# A helical minibinder against KdpE

Target, the *Escherichia coli* KDP operon transcriptional regulatory protein KdpE: MTNVLIVEDEQAIRRFLRTALEGDGMRVFEAETLQRGLLEAATRKPDLIILDLGLPDGDGIEFIRDLRQWSAVPVIVLSARSEESDKIAALDAGADDYLSKPFGIGELQARLRVALRRHSATTAPDPLVKFSDVTVDLAARVIHRGEEEVHLTPIEFRLLAVLLNNAGKVLTQRQLLNQVWGPNAVEHSHYLRIYMGHLRQKLEQDPARPRHFITETGIGYRFML

Starting binder, 78 residues long: SIEEYFRNKIRIIIGHIDDLFRMFRQLADLIRRYERAGGGEAEELLERILRKFRKIIEFAEFIIRYIREVIREYEAAQ

Predicted starting complex, target first:
């Protein structure tokens, strides 16, 4: 049974979320404040935390930083804010995903499912990854589309590997630049879009309507199987 | 049964609508207190009023999206 902690100060919204999650067979714990949320996270040891950034008793991003000092529990952030900087800051602090309010129950459930799968202790990156008609052997550094080998430059392959190792997870532009180009990534910020375009051209069936290499506008990118 | 499924969905919607009415009552209480307050207490109450307004809007949008989903499910079941 999956245990979920909801950190949200508005009772009506907590009940809305609880009804949806319990209907999906989950056990729900609630916290009305960030401080209570950290306590409940430590004592209940939930499988996932849903966090409203806009709680009045503090900064939700600091909650994530504090939590990450001792827990890798998946965190999905709920944002009513239109500012992309808050979403980016939460993801950079260690949140696993975000949802912009208002969102549908199906969207929430899909994000939860992805976050829970990635956190599984028995899941290791599979060196052989398949999507559409593409097969990627990460250990051999070989890519096929159907029966034809696809050539990637070293940077293209590194970007692909980072995305595949984080399948389903949104990665911010900062995270991608740092992991692909290293700590001086600011100097390469304009190239990320270009290299994502290269991967789409080489690996998507329709590069103009990607199914796998998804842009999260204003934030970064997500790879979907 | 499919009738029980949609009857339950309607019951959930009614519960959410009841919650929305409760939020409006809480807002009205804050406004009455604000009208009698001064100084720092009035400033604090105003901030709570504005936050409650934002939460009411937020929740109403959740209810609307939920109702649209139920309608979509009903039409697909026809």
């Amino acid at each position: 049974m999956t245990n979920v902690l909801i950190v949200e100060d508005e009772q009506a919204i907590r009940r809305f979320l609880r009804t949806a999650l319990e209907g999906d067979g989950m056990r729900v714990f609630e916290a009305e404040t960030l401080q209570r949320g950290l306590l409940e996270a430590a004592t209940r040891k939930p499988d996932l935390i849903i966090l409203d950034l806009g709680l009045p008793d503090g900064d939700g991003i600091e909650f994530i930083r504090d939590l990450r000092q001792w827990s890798a529990v998946p965190v999905i952030v709920l944002s009513a804010r239109s500012e992309e900087s808050d979403k980016i800051a939460a993801l950079d602090a260690g949140a696993d995903d975000y949802l912009s309010k208002p969102f549908g129950i199906g969207e929430l459930q899909a994000r939860l499912r992805v976050a829970l799968r990635r956190h599984s202790a028995t899941t290791a990156p599979d060196p052989l990854v398949k999507f559409s008609d593409v097969t990627v052997d990460l250990a051999a550094r070989v890519i096929h589309r159907g029966e034809e080998e696809v050539h990637l430059t070293p940077i293209e392959f590194r970007l692909l590997a980072v995305l595949l190792n984080n399948a389903g997870k949104v990665l911010t532009q900062r995270q991608l630049l740092n992991q692909v180009w290293g700590p001086n990534a600011v100097e390469h910020s304009h190239y990320l879009r270009i290299y994502m375009g290269h991967l789409r051209q080489k690996l998507e069936q329709d590069p103009a309507r990607p199914r796998h290499f998804i842009t999260e506008t204003g934030i970064g990118y997500r790879f979907m199987l | 049964s499919i009738e029980e499924y949609f009857r339950n969905k309607i019951r959930i919607i009614i519960g959410h609508i009841d919650d929305l009415f409760r939020m409006f009552r809480q807002l009205a209480d804050l406004i009455r207190r604000y009208e009698r307050a001064g100084g720092g207490e009035a400033e604090e109450l105003l901030e709570r009023i504005l936050r409650k307004f934002r939460k009411i809007i937020e929740f109403a949008e959740f209810i609307i999206r939920y109702i649209r989903e139920v309608i979509r499910e009903y039409e697909a079941a026809q």

The site on KdpE had two chemical faces. Target Glu8, Asp9, Glu10 and Asp52 formed an acidic cluster beside target Lys101. Next to it lay a largely nonpolar surface, made of target Ala12, Ile13, Phe16 and Thr19 and bordered by the stretch from target Pro102 to Ile105. The binder laid two helices across this site, with the second running from the acidic cluster to that border.

All structures and binding changes here were computed from predicted interfaces, and none was measured. Each variant was made from, and compared with, the best binder so far, called the template.

## The nonpolar surface and its border

Glu61→Gln + Arg65→Ala + Tyr66→Asp + Ala76→Arg was expected to hurt slightly. Binder Ala65 lost arginine's salt bridge to target Glu107 and only grazed target Phe103 and Gly104. Binder Asp66 kept tyrosine's contact with target Phe16 but no longer reached target Ile105. Thinner packing and a charge on a nonpolar surface were both plausible costs.

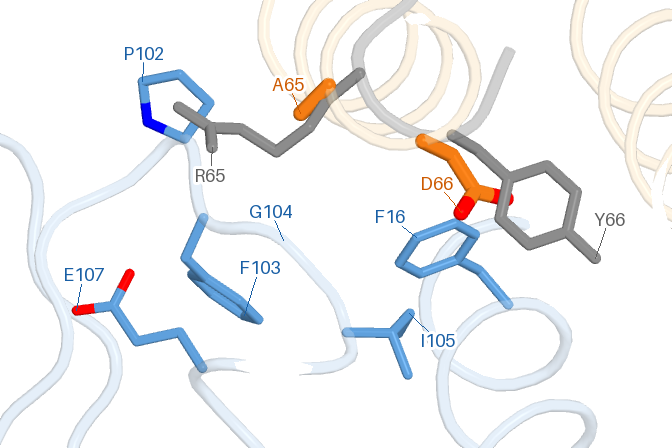
Arg65→Ala + Tyr66→Asp near target Phe16, Phe103, Ile105 and Glu107, with old side chains gray, new ones orange and target residues blue. Each close-up shows one of several predicted models, with close polar atoms joined by dashes; some don't hold up in repeat predictions, and the text doesn't count them.

With His16→Phe + Phe62→Leu, computed binding went up. Binder His16 had touched target Phe16, and the phenylalanine reached target Thr19 as well. The smaller binder Leu62 stayed against target Phe16 and Phe103 but let go of target Lys101 and Pro102. The pair may have fitted the nonpolar surface better, though neither edit was tested alone. This variant became the template.

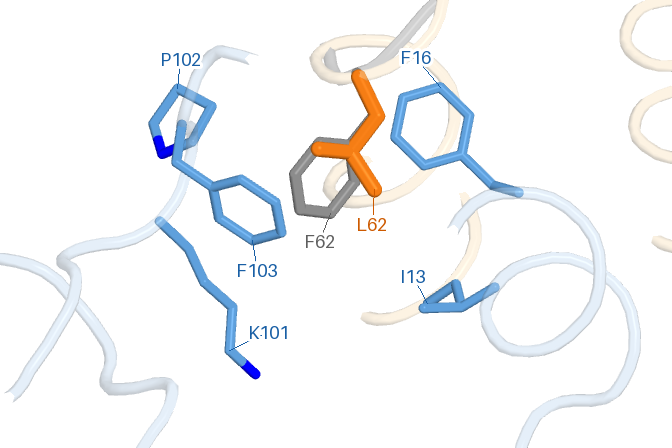
Phe62→Leu among target Ile13, Phe16, Lys101, Pro102 and Phe103.

## Charged contacts across the site

Asp19→Ile + Arg51→Tyr + Glu58→Tyr + Arg65→Met lowered computed binding. The old side chains had formed salt bridges with target Arg15, Asp9, Lys101 and Glu107, respectively. Their replacements all still touched KdpE, and binder Tyr51 hydrogen-bonded to target Asp9, but these contacts apparently could not make up for the lost charge pairing.

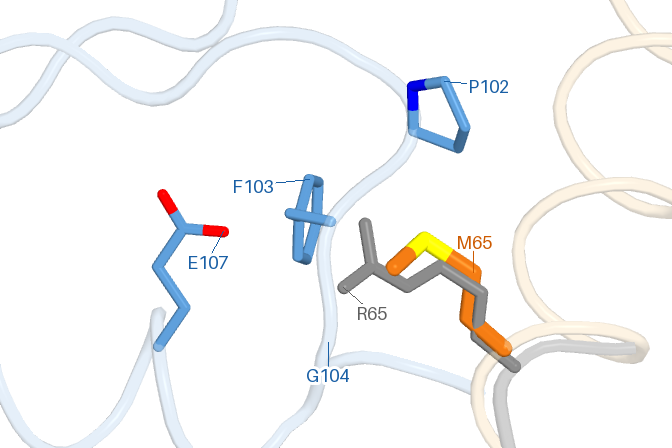
Arg65→Met beside target Pro102, Phe103, Gly104 and Glu107.

Arg22→Met + Met23→Arg + Lys55→Thr + Arg65→Leu was expected to hurt badly. The binder could no longer be placed reliably, so its new contacts were unknown. In the template, binder Lys55 had paired with target Glu8, Asp9 and Asp52. A short, neutral threonine could not balance that cluster, making it a likely but unproven cause.

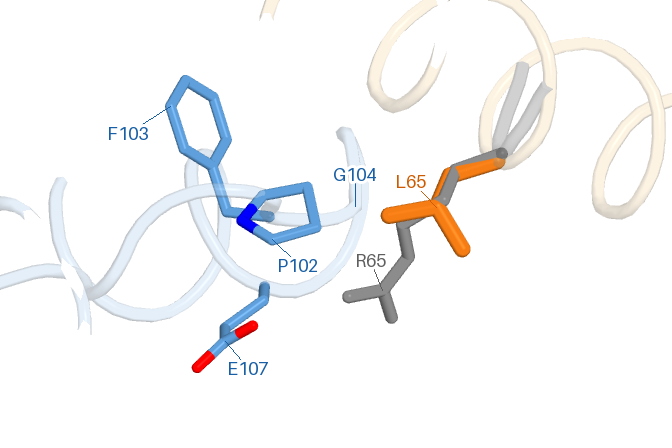
Arg65→Leu with target Pro102, Phe103, Gly104 and Glu107.

## The edges of the interface

Arg65→Met + Arg68→Ile raised computed binding slightly. Binder Met65 gave up the salt bridge to target Glu107 and a hydrogen bond to the backbone of target Pro102, while still resting on target Phe103 and Gly104. Binder position 68 made no lasting contact, but neighbouring Glu69 now met target Gly104 and hydrogen-bonded to the backbone of target Ile105, perhaps offsetting the losses. Both edits were carried forward.

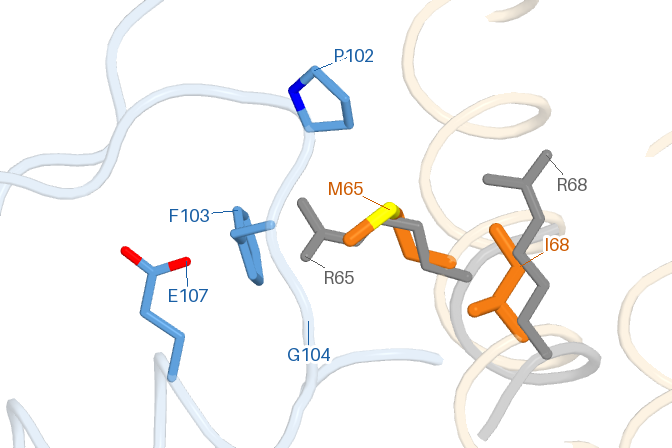
Arg65→Met + Arg68→Ile, shown with target Pro102, Phe103, Gly104 and Glu107.

Ile12→Phe + Glu61→Gln left computed binding about level, and the template stayed. Binder position 12 still lay against target Thr19, and position 61 against target Pro102. The larger ring found no additional partner.

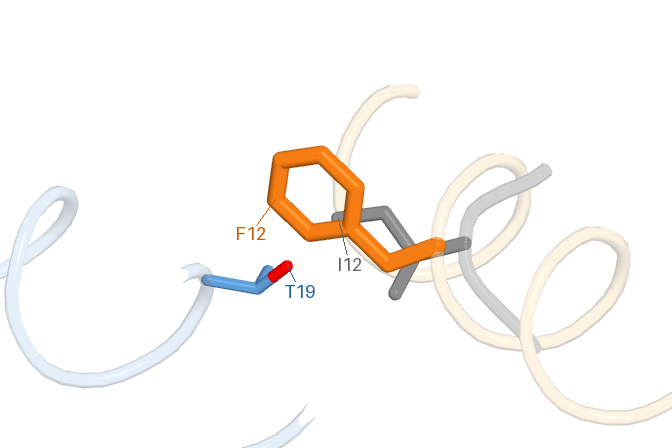
Ile12→Phe next to target Thr19.

Ala28→Glu + Glu61→Gln was expected to make little difference. Binder position 28 stayed off the interface, and Gln61 still touched target Pro102. Elsewhere, binder Ser1 gained hydrogen bonds to target Asn184, Glu187 and His188, while binder Glu69 lost its contacts, with no evident net effect.

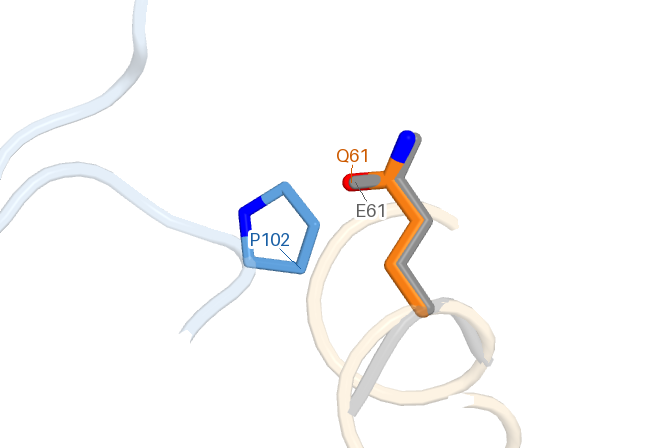
Glu61→Gln near target Pro102, with the old binder overlaid on the new pose.

After Asp18→Gly + Arg51→His + Glu61→Gln + Ile68→Arg, computed binding held steady. Binder His51 replaced the salt bridge to target Asp9 with a hydrogen bond and packing, and remained against target Pro56. Binder positions 18 and 68 had no stable partners. A full positive charge therefore seemed optional at position 51.

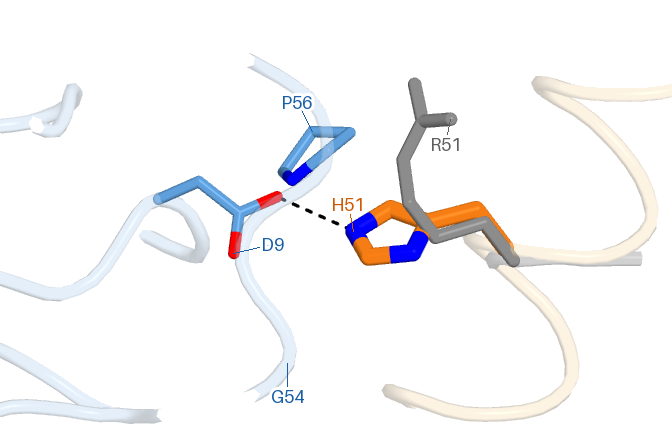
Arg51→His beside target Asp9, Gly54 and Pro56.

## The middle of the interface

Phe59→Leu + Tyr66→Phe barely moved computed binding. Binder Leu59 kept contact with target Phe16 but lost target Ala12 and Ile13, and the contacts did not explain why this was tolerated. Binder Phe66 covered target Phe16 and Ile105 as tyrosine had, suggesting that the hydroxyl mattered little.

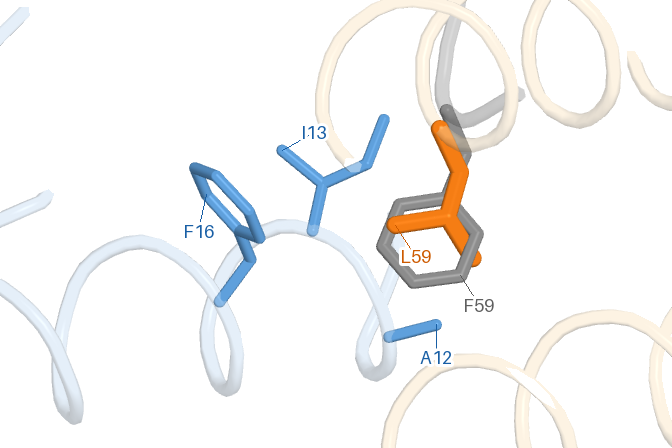
Phe59→Leu with target Ala12, Ile13 and Phe16.

Phe24→Ile + Glu58→Thr + Glu61→Gln + Met65→Asn sent computed binding sharply down. Binder Thr58 still touched target Lys101 but could not form glutamate's salt bridge. Binder Asn65 traded packing for a hydrogen bond to the backbone of target Phe103. The lost charge pair was a plausible cause, although binder position 24, outside the interface, might also have affected the fold.

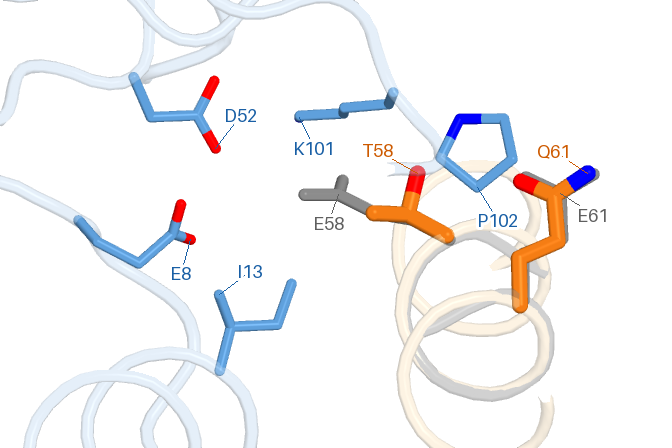
Glu58→Thr + Glu61→Gln near target Asp52, Lys101 and Pro102.

Phe16→Met + Met23→Phe + Arg51→Tyr + Glu58→Tyr was expected to hurt greatly. Binder Tyr58 gained packing against target Ile13 and Phe103 but forfeited the salt bridge to target Lys101, and binder Tyr51 exchanged its bridge to target Asp9 for a hydrogen bond. Binder Met16 lost target Thr19, while binder Phe23 kept methionine's partners. Aromatic bulk again seemed a poor substitute for charge pairing.

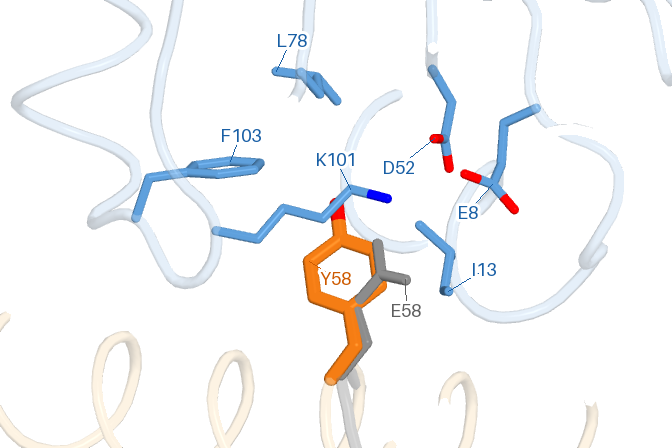
Glu58→Tyr among target Ile13, Asp52, Lys101 and Phe103.

With Phe16→Asp + Met23→Asn + Lys55→Arg + Glu61→Val, computed binding fell steeply, and no trustworthy arrangement of the complex emerged. Binder Phe16 had covered target Phe16 and Thr19, and binder Met23 had lain on target Glu10 and Ala12. Burying polar replacements there would probably be costly, but no single edit could be blamed.

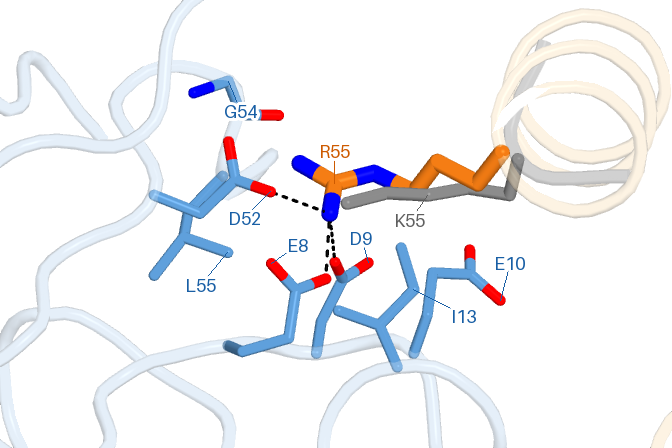
Lys55→Arg with target Glu8, Asp9, Glu10 and Asp52.

## The loop around target Phe103

Phe16→His + Met65→Gln left computed binding essentially unchanged. Binder His16 held on to target Phe16 but not Thr19, and binder Gln65 to target Phe103 but not Gly104. Histidine thus seemed acceptable, hinting that binder Leu62 had contributed to the earlier gain.

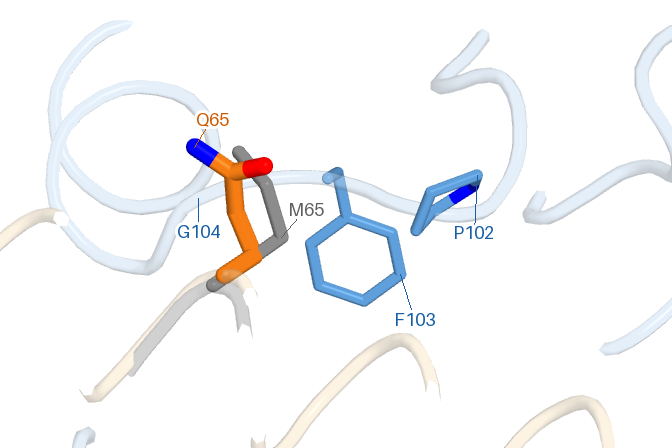
Met65→Gln beside target Pro102, Phe103 and Gly104.

Ala28→Glu + Met65→Asn was expected neither to help nor to hurt. Binder Glu28 stayed clear of KdpE, while Asn65 again swapped methionine's packing for a hydrogen bond to the backbone of target Phe103. Asparagine alone was therefore unlikely to explain the sharp drop in the earlier variant containing it.

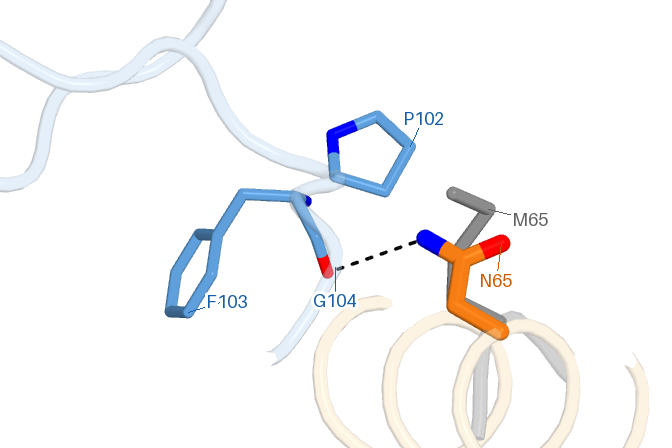
Met65→Asn beside target Pro102, Phe103 and Gly104.

## The acidic cluster and target Lys101

Lys52→Asn + Lys55→Arg nudged computed binding down. Binder Asn52 lost the salt bridge to target Glu10, although binder Arg22 picked one up. Binder Arg55 preserved the bridges to target Glu8, Asp9 and Asp52 but no longer leaned on target Glu10. Keeping a positive charge in the cluster may have limited the damage.

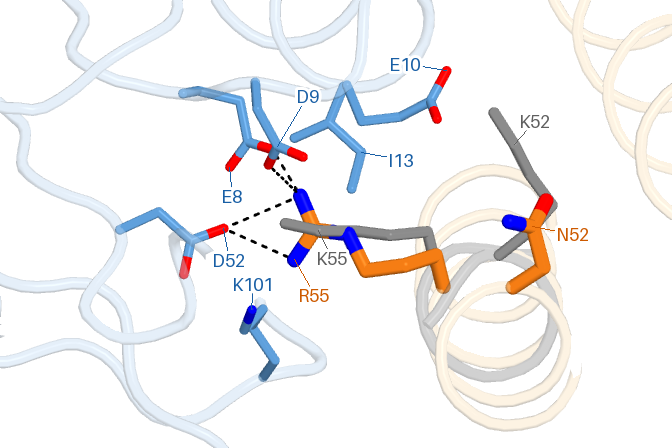
Lys52→Asn + Lys55→Arg near target Glu8, Asp9, Glu10 and Asp52.

Phe16→Met + Glu58→Arg was expected to hurt severely, and the binder's placement became uncertain. In the template's geometry, binder Arg58 would have faced target Lys101, turning attraction into repulsion. That was a reasonable explanation, though losing the ring at binder position 16 could also have contributed.

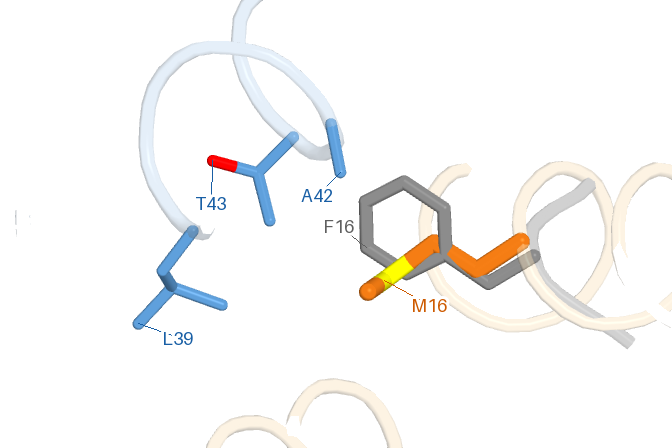
Phe16→Met with target Leu39, Ala42 and Thr43, the old binder overlaid on the new pose.

For Met23→Arg + Lys52→Arg, computed binding went down. Binder Arg23 turned methionine's packing against target Glu10 into a salt bridge, but binder Arg52 only brushed that residue, losing lysine's bridge. Binder Asp19 also lost contact with target Ala12. The charge pair had merely moved, apparently at the expense of packing.

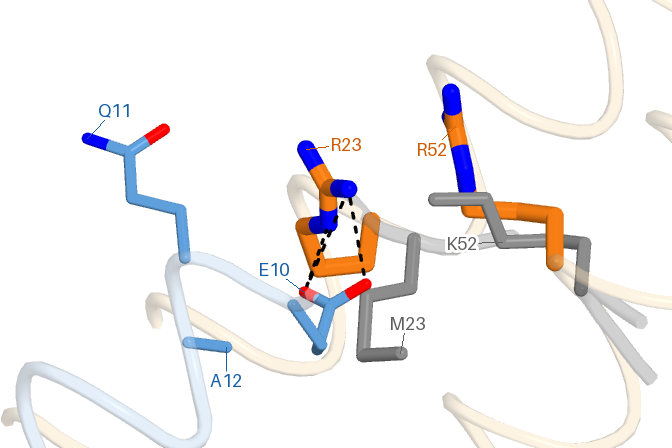
Met23→Arg + Lys52→Arg near target Glu10, Gln11 and Ala12.

Phe16→His + Glu58→Thr was expected to hurt. Binder His16 again lost target Thr19, and binder Thr58 offered target Lys101 a hydrogen bond in place of a salt bridge. Since histidine had been tolerated earlier, the result pointed to position 58, where a negative charge seemed valuable despite the nearby target Asp52.

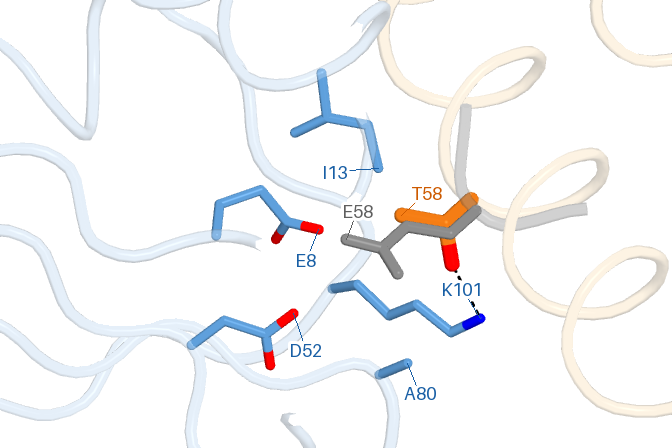
Glu58→Thr among target Glu8, Ile13, Asp52 and Lys101.

Phe21→Pro + Glu47→Ala + Arg51→His + Glu61→Gln edged computed binding up, and the variant became the template. Binder His51 again replaced the salt bridge to target Asp9 with a hydrogen bond and packing, and binder Gln61 stayed on target Pro102. Both had appeared in a neutral variant, and binder positions 21 and 47 had no lasting target partners, so the contacts did not explain this small gain. Proline also tends to disrupt helices, which made that edit a doubtful one to generalize from.

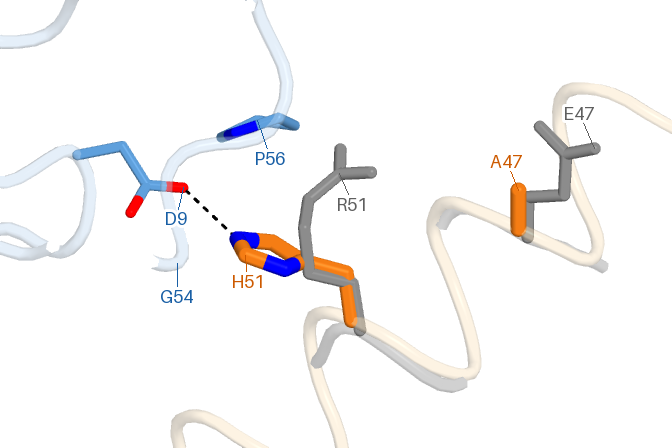
Glu47→Ala + Arg51→His, shown with target Asp9, Gly54 and Pro56.

## The whole interface

The best design carried His16→Phe + Phe21→Pro + Glu47→Ala + Arg51→His + Glu61→Gln + Phe62→Leu + Arg65→Met + Arg68→Ile. Its computed binding was far better than that of the starting binder, and its interface was predicted with confidence.

Final binder: SIEEYFRNKIRIIIGFIDDLPRMFRQLADLIRRYERAGGGEAEELLARILHKFRKIIEFAQLIIMYIIEVIREYEAAQ

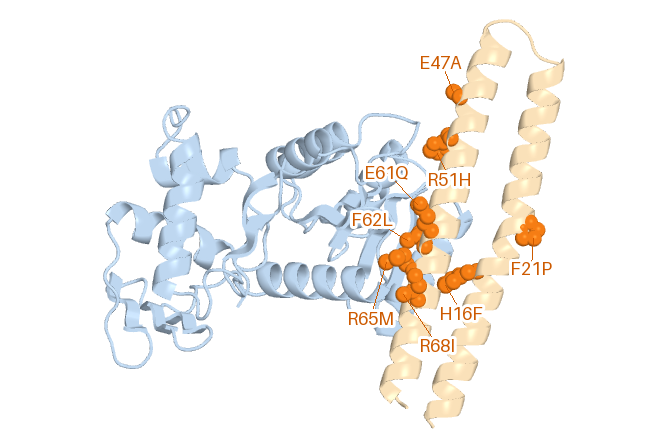
The final complex, with KdpE pale blue, the binder pale orange and side chains that differ from the start as orange spheres.

The predictions favored a binder that matched both chemical faces of the site. On the charged side, that meant binder Lys55 in the cluster of target Glu8, Asp9 and Asp52, binder Lys52 beside target Glu10, and binder Glu58 opposite target Lys101. Binder Asp19 paired with target Arg15, while either histidine or arginine at binder position 51 suited target Asp9.

Around target Phe16, the predictions favored a ring at binder position 16, leucine at 62, a hydrophobic residue at 59 and an aromatic one at 66. Binder Met23 supplied nonpolar packing near target Ala12. Binder positions 12, 61 and 65 were more forgiving.

The changes to avoid, bearing in mind that each was tested alongside others, were removing or reversing the negative charge at binder position 58, removing the positive charge at 55, replacing Met23 with a polar or charged residue, and putting aspartate on the nonpolar surface at 16 or 66.